# Shaping a nanobody against Vibrio sulfate adenylyltransferase

A glutamine sits on the surface of Vibrio sulfate adenylyltransferase just where a loop becomes a strand, offering an amide that can both donate and accept hydrogen bonds. That residue and its surroundings are the target for the nanobody followed here. All the structures and binding outcomes below come from a predictive model, and none has been measured.

The target sequence, which may be a single domain of the protein: MLCTLALKPAMSLHFSKSDIPVLVDKIKQHFGEKAHRRALDWITLVKESKDLPSEQQIVRVNDFFNQLRFIPDEKLWGQRDYWASIAEFIGAGGGDCEDFTLAKFYTLVYLGVAPKDMKLVYVNAVNYQEAHMVLAYFGSNTQGGTTRKTQEPLILDNLDKTIKKASQRPDLEPIYSFDTEEIWLTKQIGQGNRIGNATTIKPWVQVIKNTTEMKINTPILQLDEM

The starting nanobody: QVQLVETGGGLVQAGGSLRLSCVASGGTERIIASGWFRQAPGKERDFVAGINFIIGKTYYQDSVKGRFTISRDNAKNTVYLQMNSLKPEDTAVYYCKALTGSERSPSLFEPVWGRGTLVTVSS

Predicted starting complex, target first:
Amino acid sequence: MLCTLALKPAMSLHFSKSDIPVLVDKIKQHFGEKAHRRALDWITLVKESKDLPSEQQIVRVNDFFNQLRFIPDEKLWGQRDYWASIAEFIGAGGGDCEDFTLAKFYTLVYLGVAPKDMKLVYVNAVNYQEAHMVLAYFGSNTQGGTTRKTQEPLILDNLDKTIKKASQRPDLEPIYSFDTEEIWLTKQIGQGNRIGNATTIKPWVQVIKNTTEMKINTPILQLDEM
Amino acid sequence: QVQLVETGGGLVQAGGSLRLSCVASGGTERIIASGWFRQAPGKERDFVAGINFIIGKTYYQDSVKGRFTISRDNAKNTVYLQMNSLKPEDTAVYYCKALTGSERSPSLFEPVWGRGTLVTVSS
């Protein structure tokens, strides 16, 4: 319990202004000049998006990260299910579906989207029968007593780059949803029962720790040199 | 590691029927979903049908809807593909695929393939 509390607030929520120059320098040191340019482009994305409504922020963030390369974790990191920090994803120039989803989540939290308005959704991509991850956005409007939990969420996905409502994605069959605190067994995206604490997801805990400590691991494949 | 073995393939005349079986054995992984794929000569392996093990929902490629039915028998650890009204275009090697998960982590779902069974539909 105490370790869970110590991890929950640290991740995306602790990207202070003073952290950004250090992060950019580490990306340059570990990955070189092309990665440095991507990091500067990310800063531009954030600056240009910070005052936009959340509904516009998700489009810009989705488009930005979906331009990065898709590479399976086994090829890029030598591990089948490595969850890269946003620094590692930007630095490497690519990753797999978890990496896209995590980077979008962290960037939107940094932009001011409440973590409770989003869920990371682990799905079966039905046409492939393979695990996939997407970001569900439930909206930011609380006026008039409207609960965002009952509205149909929008899906940010690297496989289908067009943002669509969950009902327009029958190819995505949800399994679990989670955020920084909780995990839900999910029968429909946006609907599910709490089944535990997000700290039971070991790679989630690890990527939160790596992000907080600004730890950057080195990939086994250098995408910028390909 | 879970292993998948397909049976039930063979030669059948157009308009006929076959039932494929996919028996899962071994391993400690939980199967979350399973499906059938097929590969015709010179073509990519294509999705045919899928079934969710938790909620029972089924999925079909458009070209097989109404002709093929996927089903499951939990007691036998078997997934079936009932193929009716077969056409020569259905000729392919049919593969069973399962999405498996760790007992301890919902984030570690890995695919497992069977070795395939040949279905030949003659004119």

Residues are numbered sequentially along each chain, with no antibody numbering scheme, and the target's glutamine is Q129. At the start, the nanobody's framework residues F37 and F47 cover the target stretch from V126 to Q129. From CDR3, K97 and L99 meet target E130 and its neighbours, F109 rests against a largely hydrophobic patch, and E110 pairs with target R80. From CDR2, N52 and Y59 hydrogen-bond to target E173.

Each mutant is made from the working design, meaning the best one so far, and is compared with it.

Mutant 1. With S34V+I55D+P106L+E110G, computed binding goes down sharply. In the starting nanobody, S34 in CDR1 grazes target Q129, and I55 in CDR2 lies at the edge of target E173 and K187. In CDR3, P106 leans on target Y176 and I183, while E110 makes its salt bridge. The model cannot place the mutant reliably, so there are no new contacts to inspect, and the loss cannot be assigned to any one change. The starting sequence remains the working design.

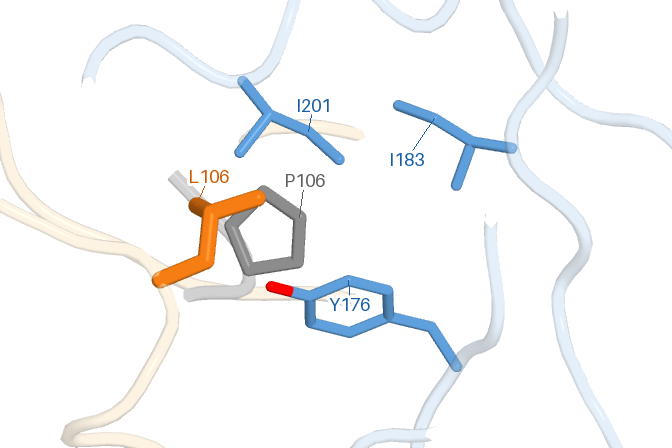
The P106L change beside target Y176, I183 and I201, with the old side chain in gray, the new one in orange and the target's residues in blue. Each close-up shows one of several predicted models, with close polar atoms joined by dashes; only those that persist from model to model count as bonds in the text.

Mutant 2. S34I on its own sends computed binding up by a wide margin. Where the serine only brushed target Q129, the isoleucine forms a backbone hydrogen bond with it. CDR3 adjusts too: P106 gains a backbone hydrogen bond to target Y176, and S107 bonds to target D81 and settles against target Y122, although F109 loses its contact with target Y176. An isoleucine side chain cannot hydrogen-bond, so its effect is probably indirect, perhaps steadying the nanobody in a shape that fits the site better. S34I enters the working design.

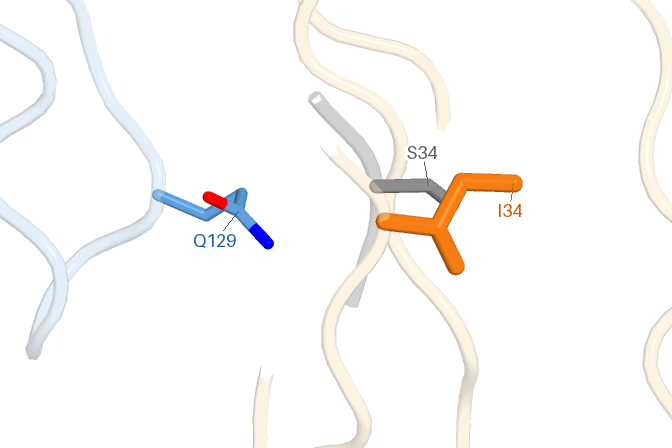
The S34I change beside target Q129.

Mutant 3. P111T, near the end of CDR3, takes computed binding up. The proline has no lasting contact with the target, and the threonine comes just within reach of target Q129 and E130. Such faint contacts hardly explain the gain. Proline restricts the backbone, so replacing it may let the loop settle more comfortably. The working design now carries S34I+P111T.

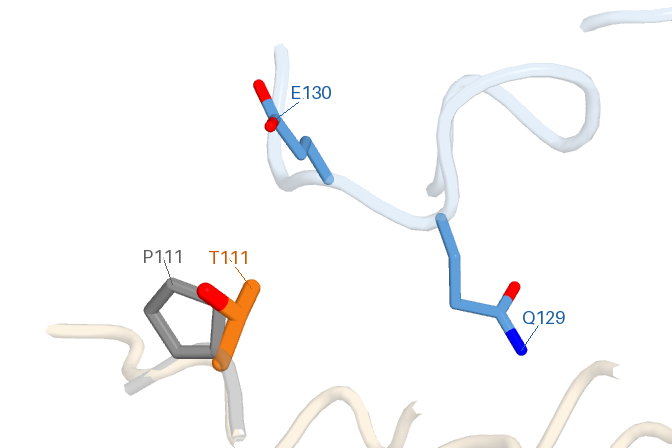
The P111T change with target Q129 and E130.

Mutant 4. K57R in CDR2 leaves computed binding about level. The lysine only skims target E173, whereas the arginine lies against it and forms a salt bridge. Meanwhile, the nanobody's N52 loses its hydrogen bond to that same glutamate. The carboxylate appears to have traded one partner for another, which would explain why an attractive new contact brings no net benefit. The working design keeps K57.

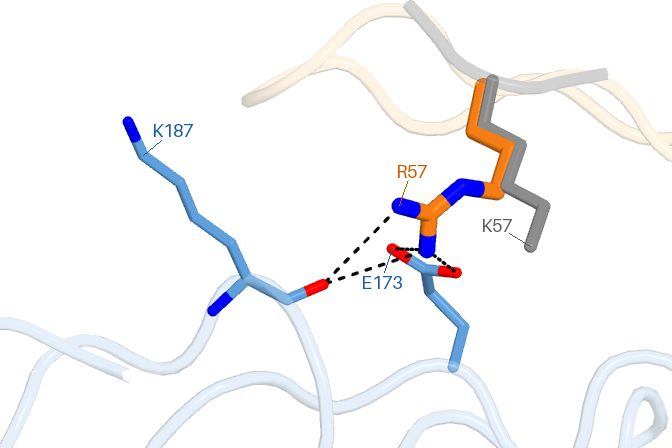
The K57R change near target E173 and K187.

Mutant 5. When CDR3 takes F109M, computed binding goes down steeply. Methionine reaches the same target residues as phenylalanine: Y122, A131 and I175. The losses appear nearby in the loop, where P106 gives up its backbone hydrogen bond to target Y176 and its contact with target I201, and S107 comes away from target W83. A flat, rigid ring may brace CDR3 in a way that a flexible side chain cannot, even though both are hydrophobic. F109 stays.

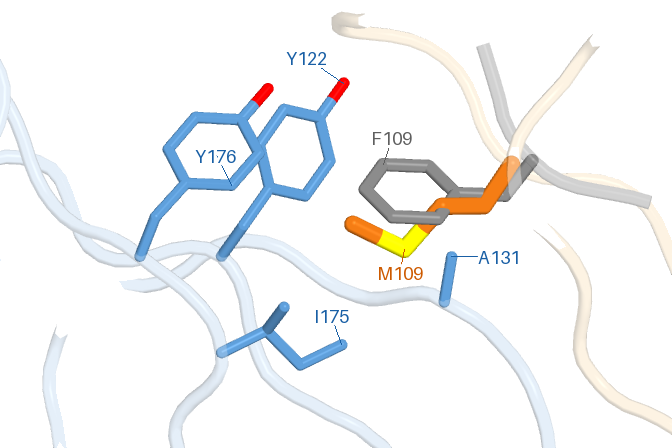
The F109M change among target Y122, A131, I175 and Y176.

Mutant 6. G35L in CDR1 brings computed binding down a long way. The glycine sits in marginal contact with target Q129, and with leucine in its place the model finds no dependable arrangement of the complex. Glycine fits tight spaces and adopts backbone angles that other residues find costly, so crowding or strain is a plausible cause, though neither can be confirmed here. The change is dropped.

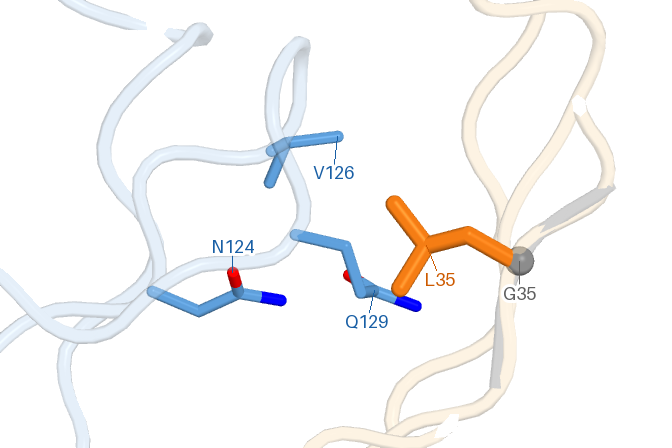
The G35L mutant laid onto the earlier design's pose, near target N124, V126 and Q129.

Mutant 7. After E110Q, computed binding is essentially unchanged. Glutamine has nearly the shape of glutamate without the charge, and the salt bridge from this CDR3 position to target R80 fades to a glancing contact. The charge pair therefore seems to contribute little, as can happen when water solvates the separate charges about as well as they satisfy each other. The working design retains E110.

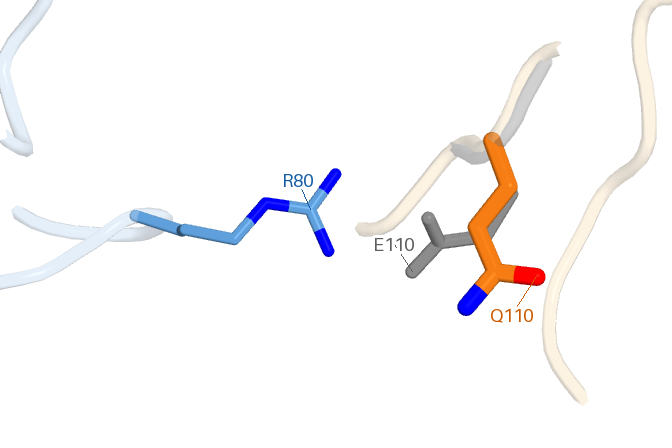
The E110Q change next to target R80.

Mutant 8. K97T, at the base of CDR3, drives computed binding far down. The lysine hydrogen-bonds to the backbone of target Y128, lies along target Q129 and forms a salt bridge with target E130. The threonine mutant yields no trustworthy placement on the target. A short, neutral side chain presumably cannot replace lysine's combination of a long hydrocarbon stem and a charged tip. K97 is kept.

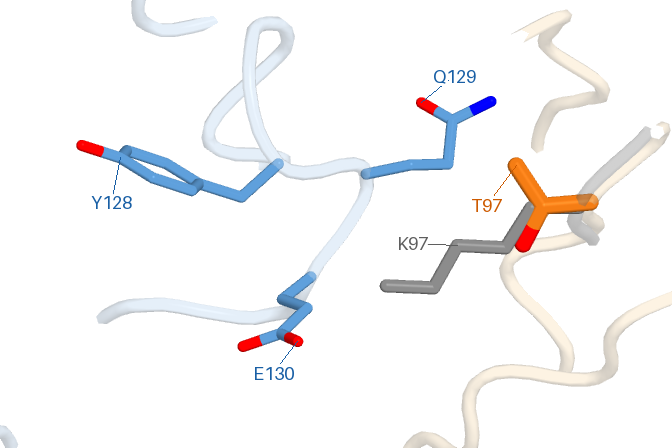
The K97T mutant superimposed on the earlier design's pose, with target Y128, Q129 and E130.

Mutant 9. Combining I55S+K57R+G101Q+P106L makes computed binding go up. In CDR2, I55 had only a faint contact with target K187, while S55 hydrogen-bonds to target E173. R57 turns the lysine's light touch on that glutamate into a salt bridge and also bonds to the backbone of target K187. In CDR3, Q101 just reaches target Y176, where glycine had no steady contact. L106 keeps the proline's backbone hydrogen bond to that tyrosine and now rests against it, in place of target I201. Elsewhere, the backbone hydrogen bond to target Q129 passes from the nanobody's I34 to K97, and N52 loses its bond to target E173. Richer polar contacts at the glutamate and closer packing at the tyrosine may both help, but no single change can take the credit, and K57R alone was neutral. All four join the working design.

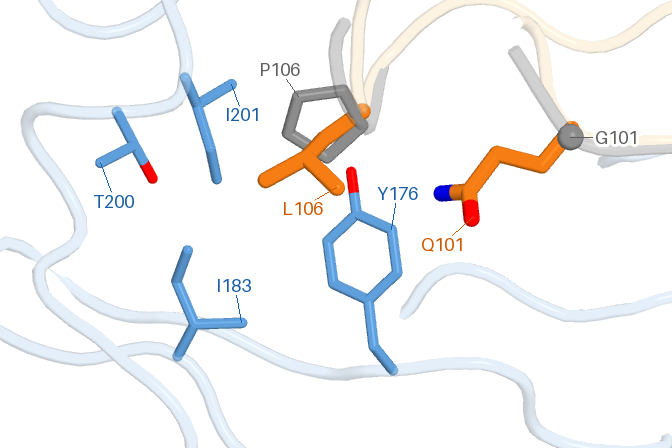
The P106L and G101Q changes with target Y176, I183, T200 and I201.

Mutant 10. With S55E, computed binding goes down heavily. The serine's hydrogen bond to target E173 disappears, and the nanobody docks in a different pose, with E55 against target G196 and N197 and bonded to the latter's backbone. A negative charge introduced beside the target's glutamate probably repels it, and the new contacts evidently do not compensate. S55 remains.

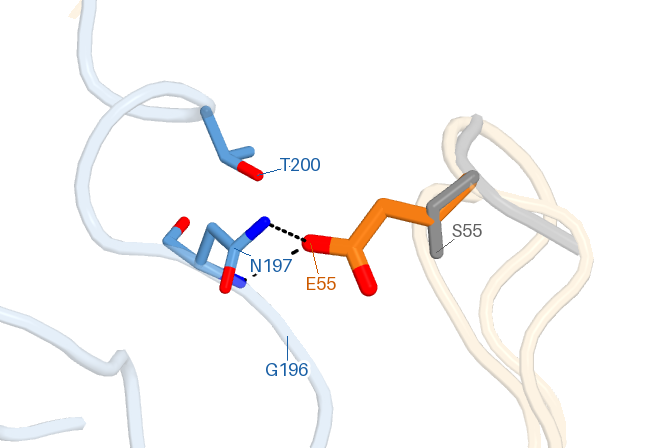
The S55E change with the old binder laid onto the new pose, near target G196, N197 and T200.

Mutant 11. I54L makes no real difference to computed binding. Moving the side chain's branch point turns this CDR2 residue's slight contact with target K187 into fuller packing against target L185 and K187. The nanobody's N52 also regains its hydrogen bond to target E173, but L99 loses contact with target A131. The gains and the loss may offset each other, and the working design keeps I54.

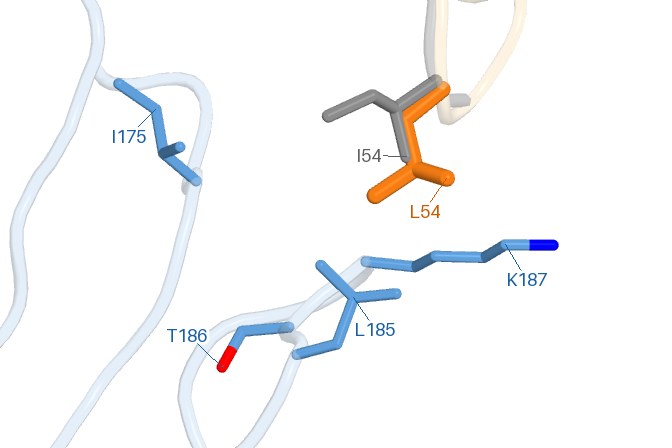
The I54L change alongside target I175, L185, T186 and K187.

Mutant 12. The set S55N+R57Y+Y59W+S105R moves computed binding down. In CDR2, N55 preserves the serine's hydrogen bond to target E173. Y57, however, only grazes that glutamate, giving up the arginine's salt bridge and its bond to the backbone of target K187. W59 still covers target V126 and E173 but lacks the hydrogen bond that tyrosine made. In CDR3, R105 replaces a hydrogen bond to target D81 with a salt bridge, and the backbone bond to target Q129 shifts from K97 back to I34. Thinner polar contact around target E173 is a reasonable explanation, though the changes are not separated. None is carried forward.

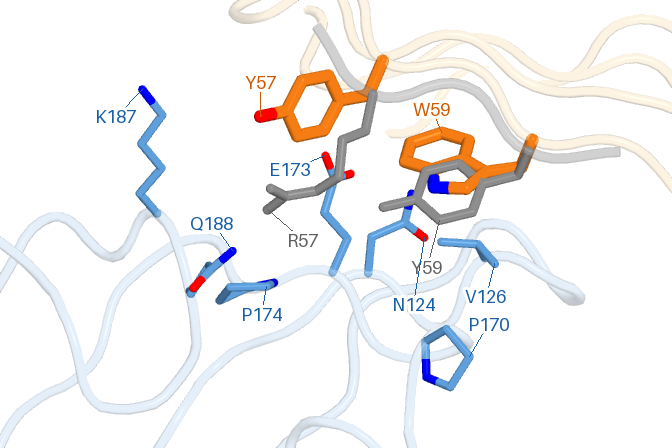
The Y59W and R57Y changes with target residues including V126, E173 and K187.

Mutant 13. Under N52S, computed binding holds roughly steady. Both asparagine and serine sit against target E173, and the asparagine's hydrogen bond is already absent from the working design, so there may be little to lose by shortening it. The nanobody's I54 picks up contacts with target I175 and L185, while L99 slips off target A131. The change is not adopted.

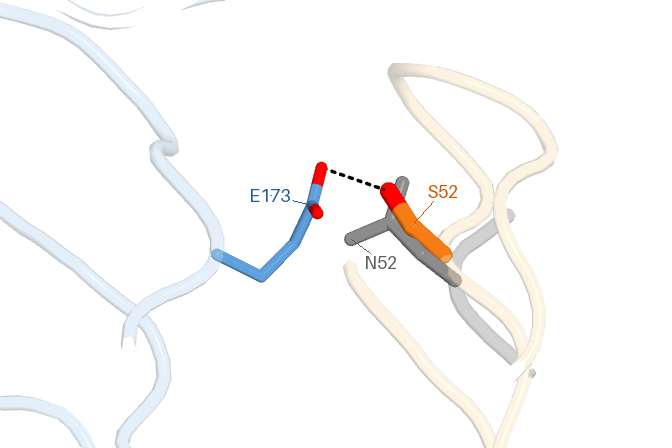
The N52S change beside target E173.

Mutant 14. L99R in CDR3 sends computed binding down sharply. Leucine spreads across target N124, Q129, E130 and A131. Arginine forms a salt bridge with target E130 and a hydrogen bond to the backbone of target Q129, but its packing narrows to the glutamate alone. The nanobody's K97 also rearranges its hydrogen bonding to target Q129. This spot seems to favor compact hydrophobic cover over another positive charge, especially with K97 already serving the same glutamate. L99 stays.

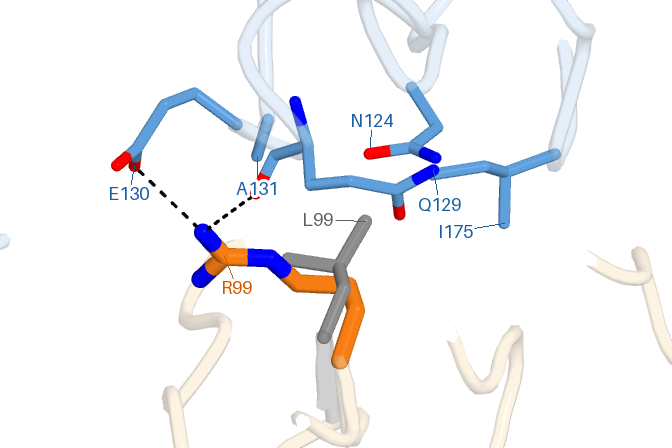
The L99R change among target N124, Q129, E130, A131 and I175.

Mutant 15. E110G leaves computed binding much where it was. Removing the side chain ends the salt bridge with target R80. Nearby in CDR3, L108 loses its contact with that arginine, and S107 loses a backbone hydrogen bond to target Y122. Together with E110Q, this suggests that neither charge nor size matters much at position 110. The working design is unchanged.

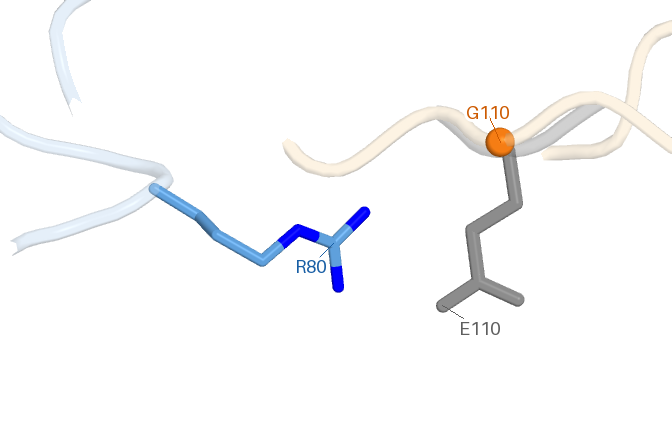
The E110G change next to target R80.

The best design overall is mutant 9, which carries S34I+I55S+K57R+G101Q+P106L+P111T relative to the start. Its computed binding is far above that of the starting nanobody, and its interface is predicted with confidence.

The final sequence: QVQLVETGGGLVQAGGSLRLSCVASGGTERIIAIGWFRQAPGKERDFVAGINFISGRTYYQDSVKGRFTISRDNAKNTVYLQMNSLKPEDTAVYYCKALTQSERSLSLFETVWGRGTLVTVSS

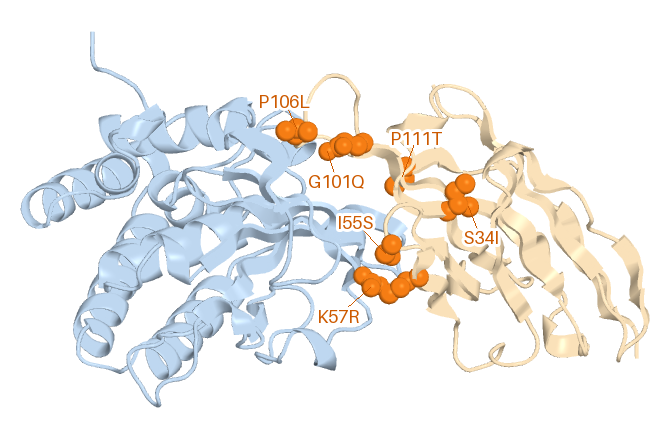
The whole final complex, with the target in pale blue, the nanobody in pale orange and the side chains that differ from the start as orange spheres.

For this target, the predictions favor a close fit around Q129 and E130. On the nanobody, that means a long, positive lysine at 97, a hydrophobic leucine at 99, isoleucine at 34 and glycine at 35. Framework residues F37 and F47 cover the adjoining target loop, although no mutant tests them. Against target Y122, A131 and I175, the aromatic ring of F109 is strongly preferred to methionine, and farther along CDR3, threonine does better than proline at 111.

At target E173, the predictions favor hydrogen-bond donors and a positive charge, supplied by the nanobody's S55, R57 and Y59. Much of that evidence comes from grouped changes, as does the support for L106 against target Y176. Nanobody positions 52 and 54 tolerate the conservative swaps tried, and 110 can even lose its side chain.

The changes to avoid are an acid at 55, bulk at 35, a short neutral residue at 97, arginine at 99 and loss of the ring at 109. A salt bridge alone is a poor guide at this site: computed binding can hold steady when one is added or removed, and can go down when one comes at the expense of packing.